Mutational analysis of a nanobody designed against Vibrio YcnE

The starting design is a 122-residue nanobody (VHH) with no reliably predicted position on its target, the putative monooxygenase YcnE from Vibrio. Nothing here is measured: all structures and effects on binding are model predictions.

Target sequence, possibly a single domain of the protein: MSQFCLIAEIQAHQGKAEAIEAQLKILVEASRKEEGCVAYELYRDETKADLFIMREIWASEQVLEQHQQTAHFQNFVAVAEKENLMASLVARPLTLVV

Starting nanobody sequence: QVQLQESGGGLVQPGGSLTLSCAASGYTISLSEFGWFRQAPGKENEGVAAIDRYFLFTTYADSVKGRFTISRDNAKDTVYLRMNSLKPEDTAIYYCASTVESGGINVDFDYWGQGTQVTVSS

Modelled complex:
């Protein structure tokens, strides 16, 4: 099975950037411990302070699906929804070129 | 290229239930958002439900909340719309659509199916 690479662009609601960053850090720490998590890196845009990018590499697409069923993933989703943290999301699968 | 094919439409009585299916194939379905849209006779296209692949958030039009459920089965590359408590005003052609942007039923969708007719009448 080939690795599954993606980036996720996560836009915080106005005034929620620090709150969503705190939750994303928790998600990163737990996700890196998952079997099959090859890379899980959080970035914050240098000019758009409410824009975050997650760079992810999973051992397979099936492993990403398992990640989405973990308690830490579902907890992030529940908190983000309850606290109205996220304005939008764009997730893009990628193929490594070099 | 993404291809979408709807099925499961038909004639149903008010209060009845129906489940629509959308078979998806193509390059980008793994992280695509999928949505269901409908067009009633003489009306504009209306967003009904959407489901995002990454966080699995769902979005619904107010007119269908609590009655309709969108879901996806990635192993079968299929998206579903379970419709309960159907009303005559739900009569429309239902379209499956796909996009890489996540914003629920309010964003433009890139790929569209051919549609399946749902008719709710006595």
């Amino acid at each position: 099975m080939s690795q599954f690479c993606l980036i996720a662009e996560i836009q915080a609601h106005q005034g929620k950037a620090e709150a969503i960053e705190a939750q994303l850090k928790i998600l990163v720490e737990a996700s890196r411990k998952e079997e099959g998590c090859v890379a899980y890196e959080l970035y914050r845009d240098e000019t758009k302070a409410d824009l975050f990018i997650m760079r992810e590499i999973w051992a397979s697409e099936q492993v990403l699906e398992q990640h989405q069923q973990t308690a830490h993933f579902q907890n992030f989703v529940a908190v983000a929804e309850k606290e109205n943290l996220m304005a939008s999301l764009v997730a893009r699968p990628l193929t490594l070129v070099v | 290229q993404v291809q979408l094919q709807e099925s499961g439409g038909g004639l149903v009585q008010p209060g009845g239930s129906l489940t629509l299916s959308c078979a998806a194939s193509g390059y980008t379905i793994s992280l695509s958002e999928f949505g269901w849209f409908r067009q009633a006779p003489g009306k504009e296209n209306e967003g009904v439900a959407a489901i995002d692949r990454y966080f699995l958030f769902t979005t619904y039009a107010d007119s269908v909340k609590g009655r309709f459920t969108i879901s996806r089965d990635n192993a079968k590359d299929t998206v579903y719309l379970r419709m309960n408590s159907l009303k005559p005003e739900d009569t429309a052609i239902y379209y499956c659509a796909s996009t890489v942007e996540s914003g629920g039923i309010n964003v433009d969708f890139d790929y569209w199916g051919q549609g399946t007719q749902v008719t709710v009448s006595s």

Residues are numbered sequentially along each chain, not by an antibody scheme. Each step mutates the parent, meaning the best nanobody so far, and is judged against it.

1. E101R reverses the charge of Glu101 in CDR3, whose contacts cannot be assigned in the starting design. Predicted binding is reduced, and the parent is kept. The variant also lacks a dependable pose, so no contacts explain the decline.

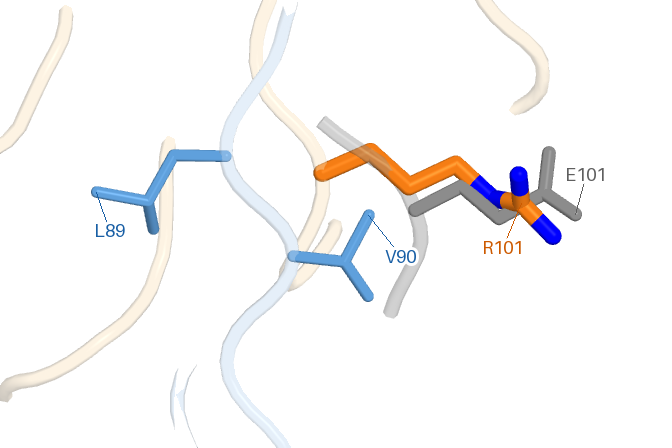
E101R near target Leu89 and Val90, with the old side chain gray, the new one orange and target residues blue. Each close-up shows one of several predicted models, with close polar atoms joined by dashes; some don't hold up in repeat predictions, and the text doesn't count them.

2. D52E lengthens Asp52 in CDR2 by one methylene and is combined with E101R; neither original residue has assignable contacts. Predicted binding is greatly improved, and the double mutant becomes the parent. A defined pose emerges, with Glu52 resting against target Leu89 and Arg101 making no lasting contact. Comparison with step 1 credits D52E, at least alongside Arg101, perhaps because the longer side chain reaches the nonpolar leucine more easily.

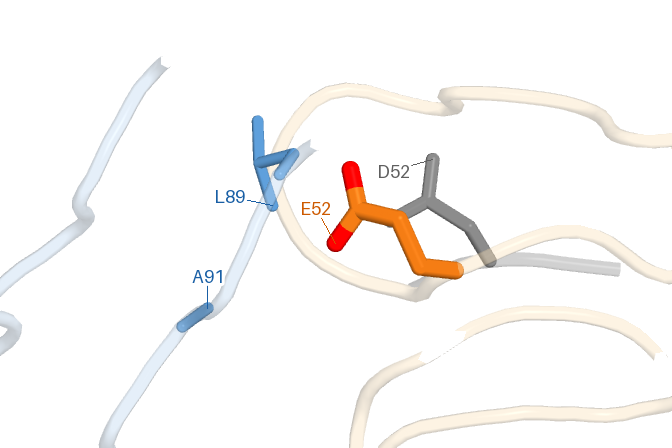
D52E with target Leu89 and Ala91.

3. E52D and R53K in CDR2 accompany V100L in CDR3. Glu52 touches target Leu89, while Arg53 forms salt bridges with target Glu61 and Glu65 and a backbone hydrogen bond to Gln68. Val100 has no consistent partner. The combination is predicted to be very damaging and is discarded. The nanobody can no longer be placed reliably. Shortening residue 52 is a plausible cause given step 2, but the other mutations may contribute.

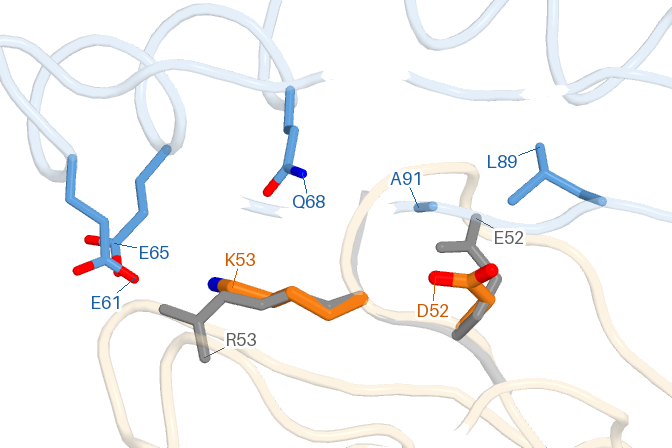
R53K and E52D overlaid on the parent's pose, with target Glu61, Glu65, Gln68, Leu89 and Ala91.

4. S102G removes the side chain of Ser102 in CDR3, a residue that hydrogen-bonds to the backbone of target Leu89 and Ala91 and lies against Val90. Predicted binding is essentially unchanged, and the parent stays. Gly102 keeps no steady hold on this target strand, which suggests that the serine's contacts add little overall.

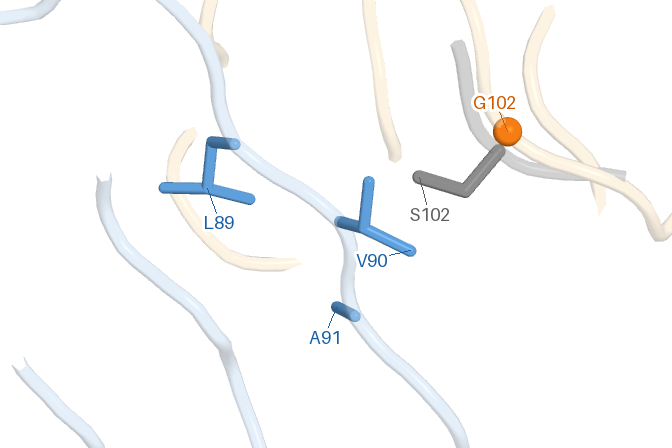
S102G beside target Leu89, Val90 and Ala91.

5. F57I puts a branched aliphatic side chain in place of Phe57 in CDR2, which rests on target Met86, Ser88 and Leu89. The predicted effect is negative, so Phe57 is retained. Ile57 touches target Val77 and Met86 but loses Ser88 and Leu89. A flat ring probably covers this stretch of loop and strand better than the shorter isoleucine.

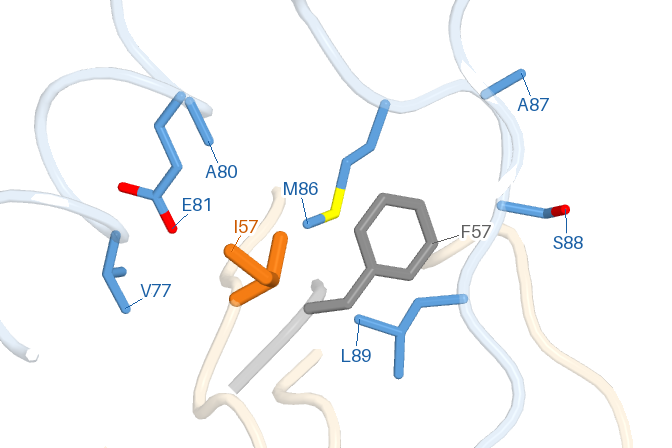
F57I with target residues including Val77, Met86, Ser88 and Leu89.

6. Y54K, F55L and S102F alter CDR2 and CDR3 together. Tyr54 sits among target Phe4, Leu6, Leu64, Ala91 and Pro93, with a backbone hydrogen bond to Gln68. Phe55 meets target Ala8, Ile10, Met54 and Leu89, and Ser102 lies along target Leu89 to Ala91. The set is predicted to impair binding severely and is dropped. No trustworthy pose remains. Placing a charged lysine in a hydrophobic patch is likely costly, although its effect cannot be separated from the others.

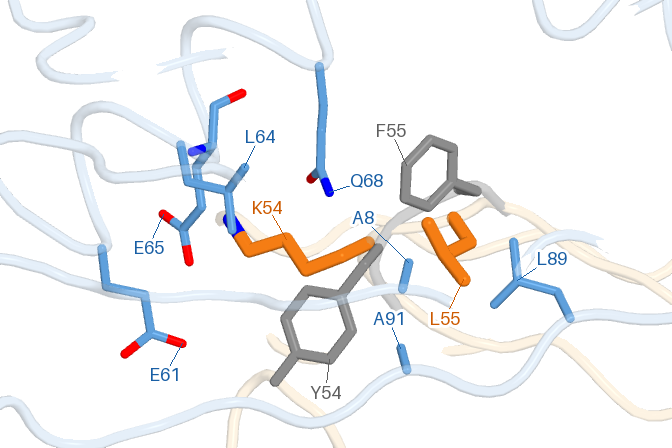
Y54K and F55L overlaid on the parent's pose, with target residues including Ala8, Leu64, Gln68, Leu89 and Ala91.

7. F57G removes the ring that contacts target Met86, Ser88 and Leu89. Predicted binding is sharply reduced, and the parent stands. Unlike the isoleucine variant, this one has no well-defined pose. Glycine offers no side chain for packing and may also make CDR2 too flexible.

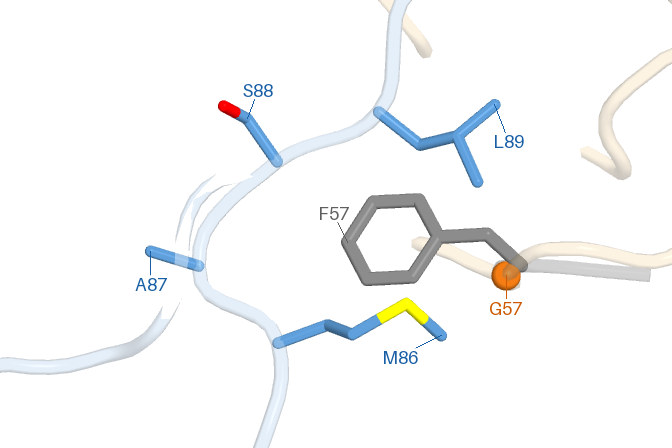
F57G overlaid on the parent's pose, with target Met86, Ala87, Ser88 and Leu89.

8. L56P replaces Leu56 in CDR2, which leans on target Phe73 in a helix, and S102R replaces the serine beside target Leu89 to Ala91. The pair is predicted to be very harmful and is not kept. The nanobody's placement becomes uncertain. Proline may distort CDR2, or arginine may fit poorly against the largely nonpolar strand; neither is tested alone.

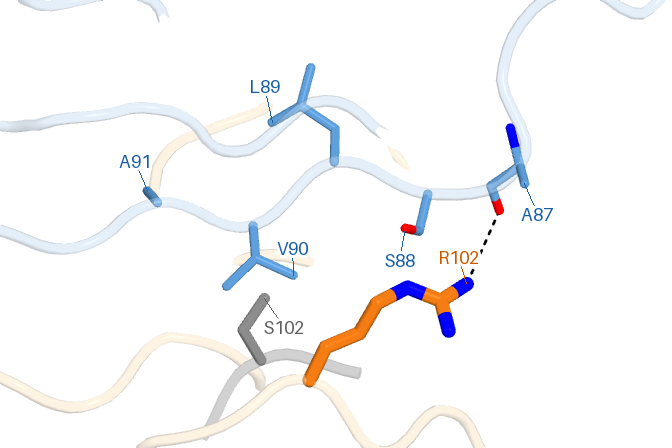
S102R beside target Ala87 through Ala91.

9. T58K in CDR2 joins V100E and S102W in CDR3. Thr58 only grazes target Glu81, Val100 has no regular contact, and Ser102 lies along target Leu89 to Ala91. The combination is predicted to be advantageous, and all three mutations enter the parent. Lys58 lies against target Glu81 and forms a salt bridge with it. Trp102 covers target Val90 and Ala91 and hydrogen-bonds to the Ala91 backbone, while Glu100 finds no steady partner. Both the charge pairing and the broader nonpolar surface could help, but their shares are unresolved.

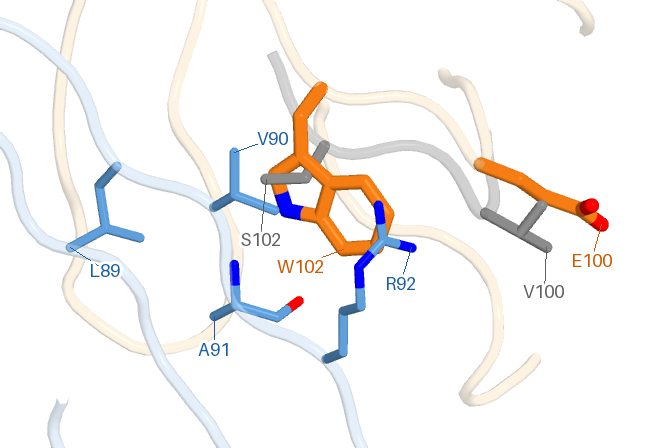
S102W and V100E with target Leu89, Val90, Ala91 and Arg92.

10. L56G, K58T and W102Y change the residues that contact target Phe73, Glu81 and the Val90–Ala91 segment, respectively. The predicted effect is strongly negative, and the parent is retained. Gly56 and Tyr102 have no stable contacts, and Thr58 merely brushes target Glu81. The nanobody shifts: Phe57 moves from target Ala87 and Ser88 toward Val77, Ala80 and Glu81, and Arg53 loses its hydrogen bond to target Gln68. Weakening several supports at once probably lets CDR2 slide.

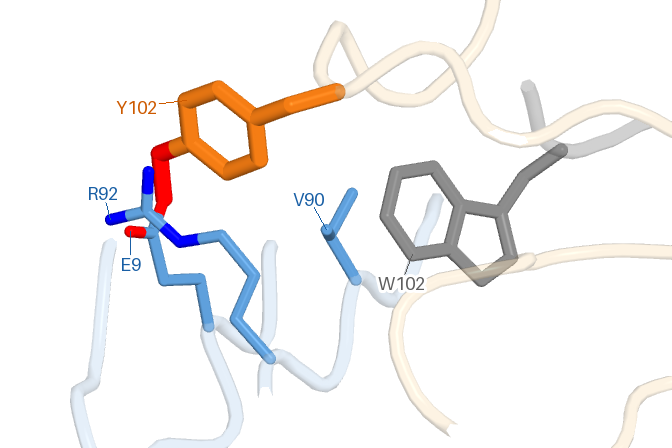
W102Y with the parent overlaid on the variant's pose, showing target Glu9, Val90 and Arg92.

11. L31I exchanges Leu31 in CDR1, which has no persistent target contact, for its beta-branched isomer. The mutation is predicted to improve binding and is carried forward. Ile31 does not engage the target steadily either, so the contacts leave the gain unexplained. An indirect effect on loop shape is possible.

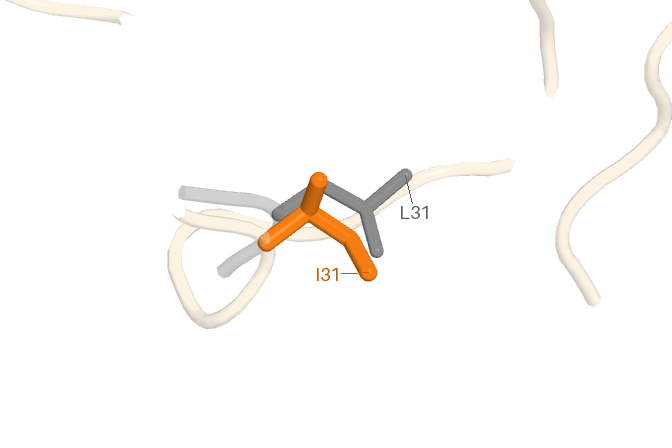
L31I, with no target residue close enough to be drawn.

12. F57I is applied to the current parent, in which Phe57 lies across target Met86, Ala87 and Ser88. Predicted binding is greatly reduced, and the mutation is rejected. Ile57 retains only target Met86. Nearby, Phe55 loses target Ile10 and Met54 while gaining Ala91, and Lys58 adds a backbone hydrogen bond to target Glu81. The ring at position 57 may therefore help to seat Phe55 as well as supplying its own packing.

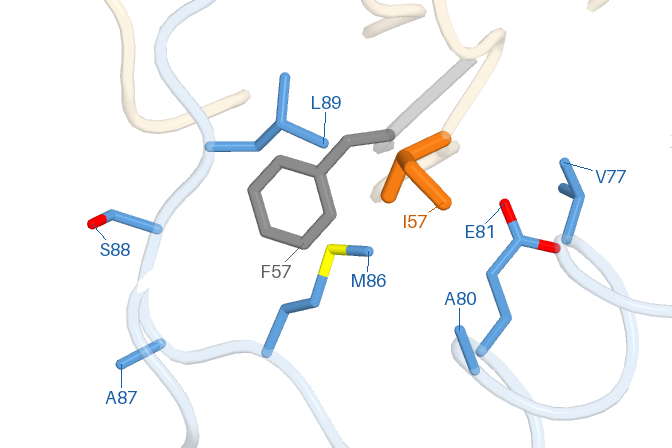
F57I with target residues including Glu81, Met86, Ala87 and Ser88.

13. E52R, R53N and Y54W change consecutive CDR2 residues. Glu52 touches target Leu89, Arg53 pairs with target Glu61, and Tyr54 occupies the patch around target Phe4, Leu6 and Leu64. Arg53 and Tyr54 also make backbone hydrogen bonds to target Gln68. Together the mutations are predicted to be highly damaging, and none is kept. No pose can be assigned with confidence. Charge reversal, loss of the salt bridge and an oversized ring are all possible causes.

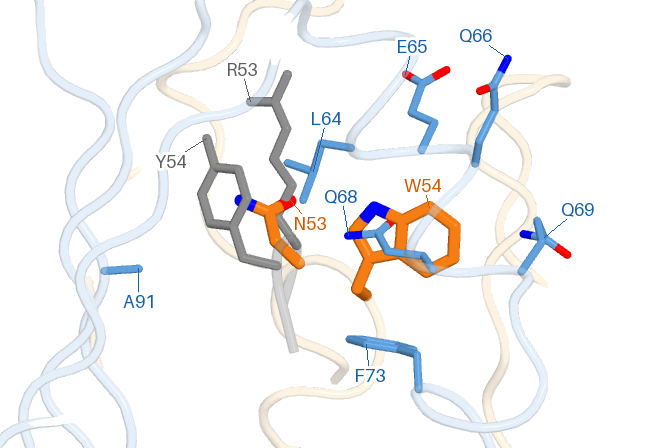
Y54W and R53N overlaid on the parent's pose, with target residues including Leu64, Glu65, Gln68 and Ala91.

14. F57I is combined with T99G and F109Y in CDR3. Phe57 contacts target Met86, Ala87 and Ser88, whereas Thr99 and Phe109 have no sustained target contacts. The predicted effect is strongly negative, leaving the parent in place. In a shifted pose, Ile57 touches target Glu81 and Met86, and Gly99 and Tyr109 remain unengaged. Arg53 loses its salt bridge, Tyr54 leaves target Phe4 and hydrogen-bonds to target Glu56, and Phe55 trades target Ala8 for Phe73 and Phe76. This agrees with the earlier F57I results, though the CDR3 mutations may add to the loss.

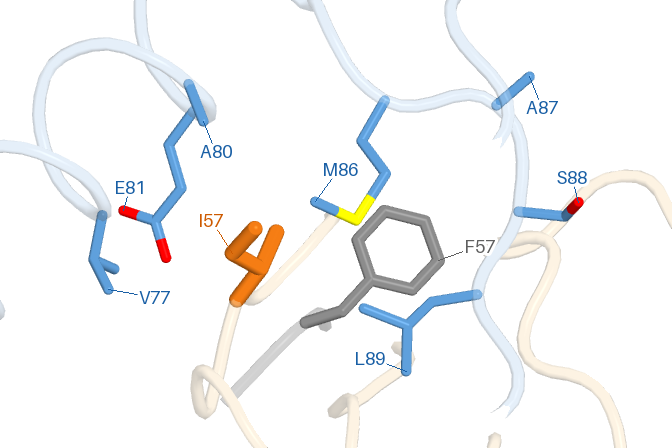
F57I with target residues including Val77, Glu81, Met86, Ala87 and Ser88.

15. R53F substitutes an uncharged ring for Arg53, which has a salt bridge to target Glu61 and a backbone hydrogen bond to Gln68. This is predicted to be very harmful, so arginine stays. Phe53 keeps the hydrogen bond and meets target Phe4, but cannot form the salt bridge. The pose moves: Tyr54 leaves target Phe4 and Leu64 for target Ala8 and Glu56, and Phe55 loses target Ala8. The charge pair probably helps to align these aromatic residues, and the new ring may compete with Tyr54 for its place.

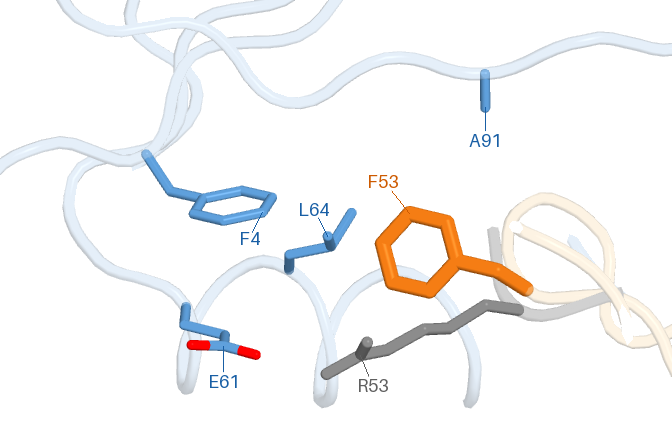
R53F with target Phe4, Glu61, Leu64 and Ala91.

16. S32N introduces an amide at Ser32 in CDR1, which makes no regular contact with the target. The mutation is predicted to be tolerated, with no clear gain, and the parent is kept. Asn32 likewise has no steady partner, consistent with a mild polar exchange outside the contact surface.

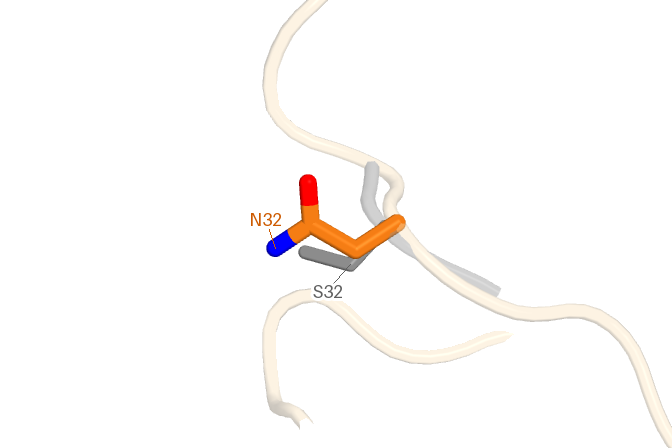
S32N, with no target residue near enough to be shown.

The best design is the parent established in step 11, carrying L31I, D52E, T58K, V100E, E101R and S102W. Its predicted binding is greatly improved over the start, and its interface is modelled with confidence.

Final nanobody sequence: QVQLQESGGGLVQPGGSLTLSCAASGYTISISEFGWFRQAPGKENEGVAAIERYFLFKTYADSVKGRFTISRDNAKDTVYLRMNSLKPEDTAIYYCASTERWGGINVDFDYWGQGTQVTVSS

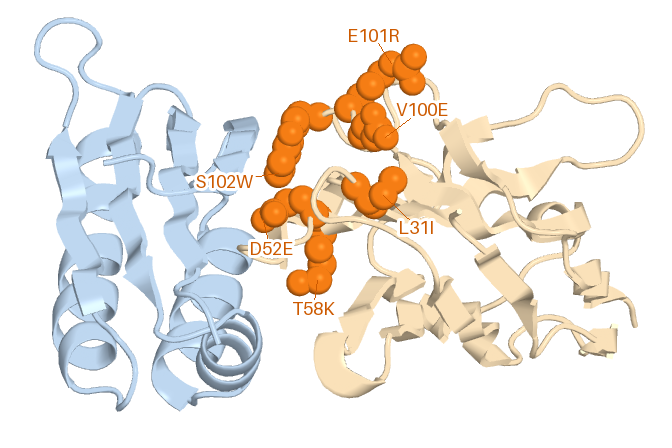
The whole final complex, with the target pale blue, the nanobody pale orange and side chains that differ from the start as orange spheres.

The predictions favor a binder whose CDR2 covers the hydrophobic surface formed by the target's strands and helices. Aromatic residues carry the core: Tyr54 against target Phe4, Leu6, Leu64, Ala91 and Pro93; Phe55 against target Ala8, Ile10, Met54 and Leu89; and Phe57 against target Met86 to Ser88. Leu56 adds nonpolar contact with target Phe73, and glutamate is preferred to aspartate at binder position 52, beside target Leu89. Positive side chains flank this core, with Arg53 pairing with target Glu61 and Lys58 with target Glu81.

Outside CDR2, Trp102 covers target Leu89 to Ala91, Ile29 touches target Phe4 and Pro93, and framework Asn74 hydrogen-bonds to target Gln68. Ile31 is favored without a steady contact. Support is most direct for binder Ile31, Glu52, Arg53 and Phe57; the other preferences rest on combined mutations or modelled contacts alone. The predictions argue against isoleucine or glycine at position 57 and phenylalanine at 53. Less certainly, they also disfavor a charged or larger residue at 54 and glycine or proline at 56.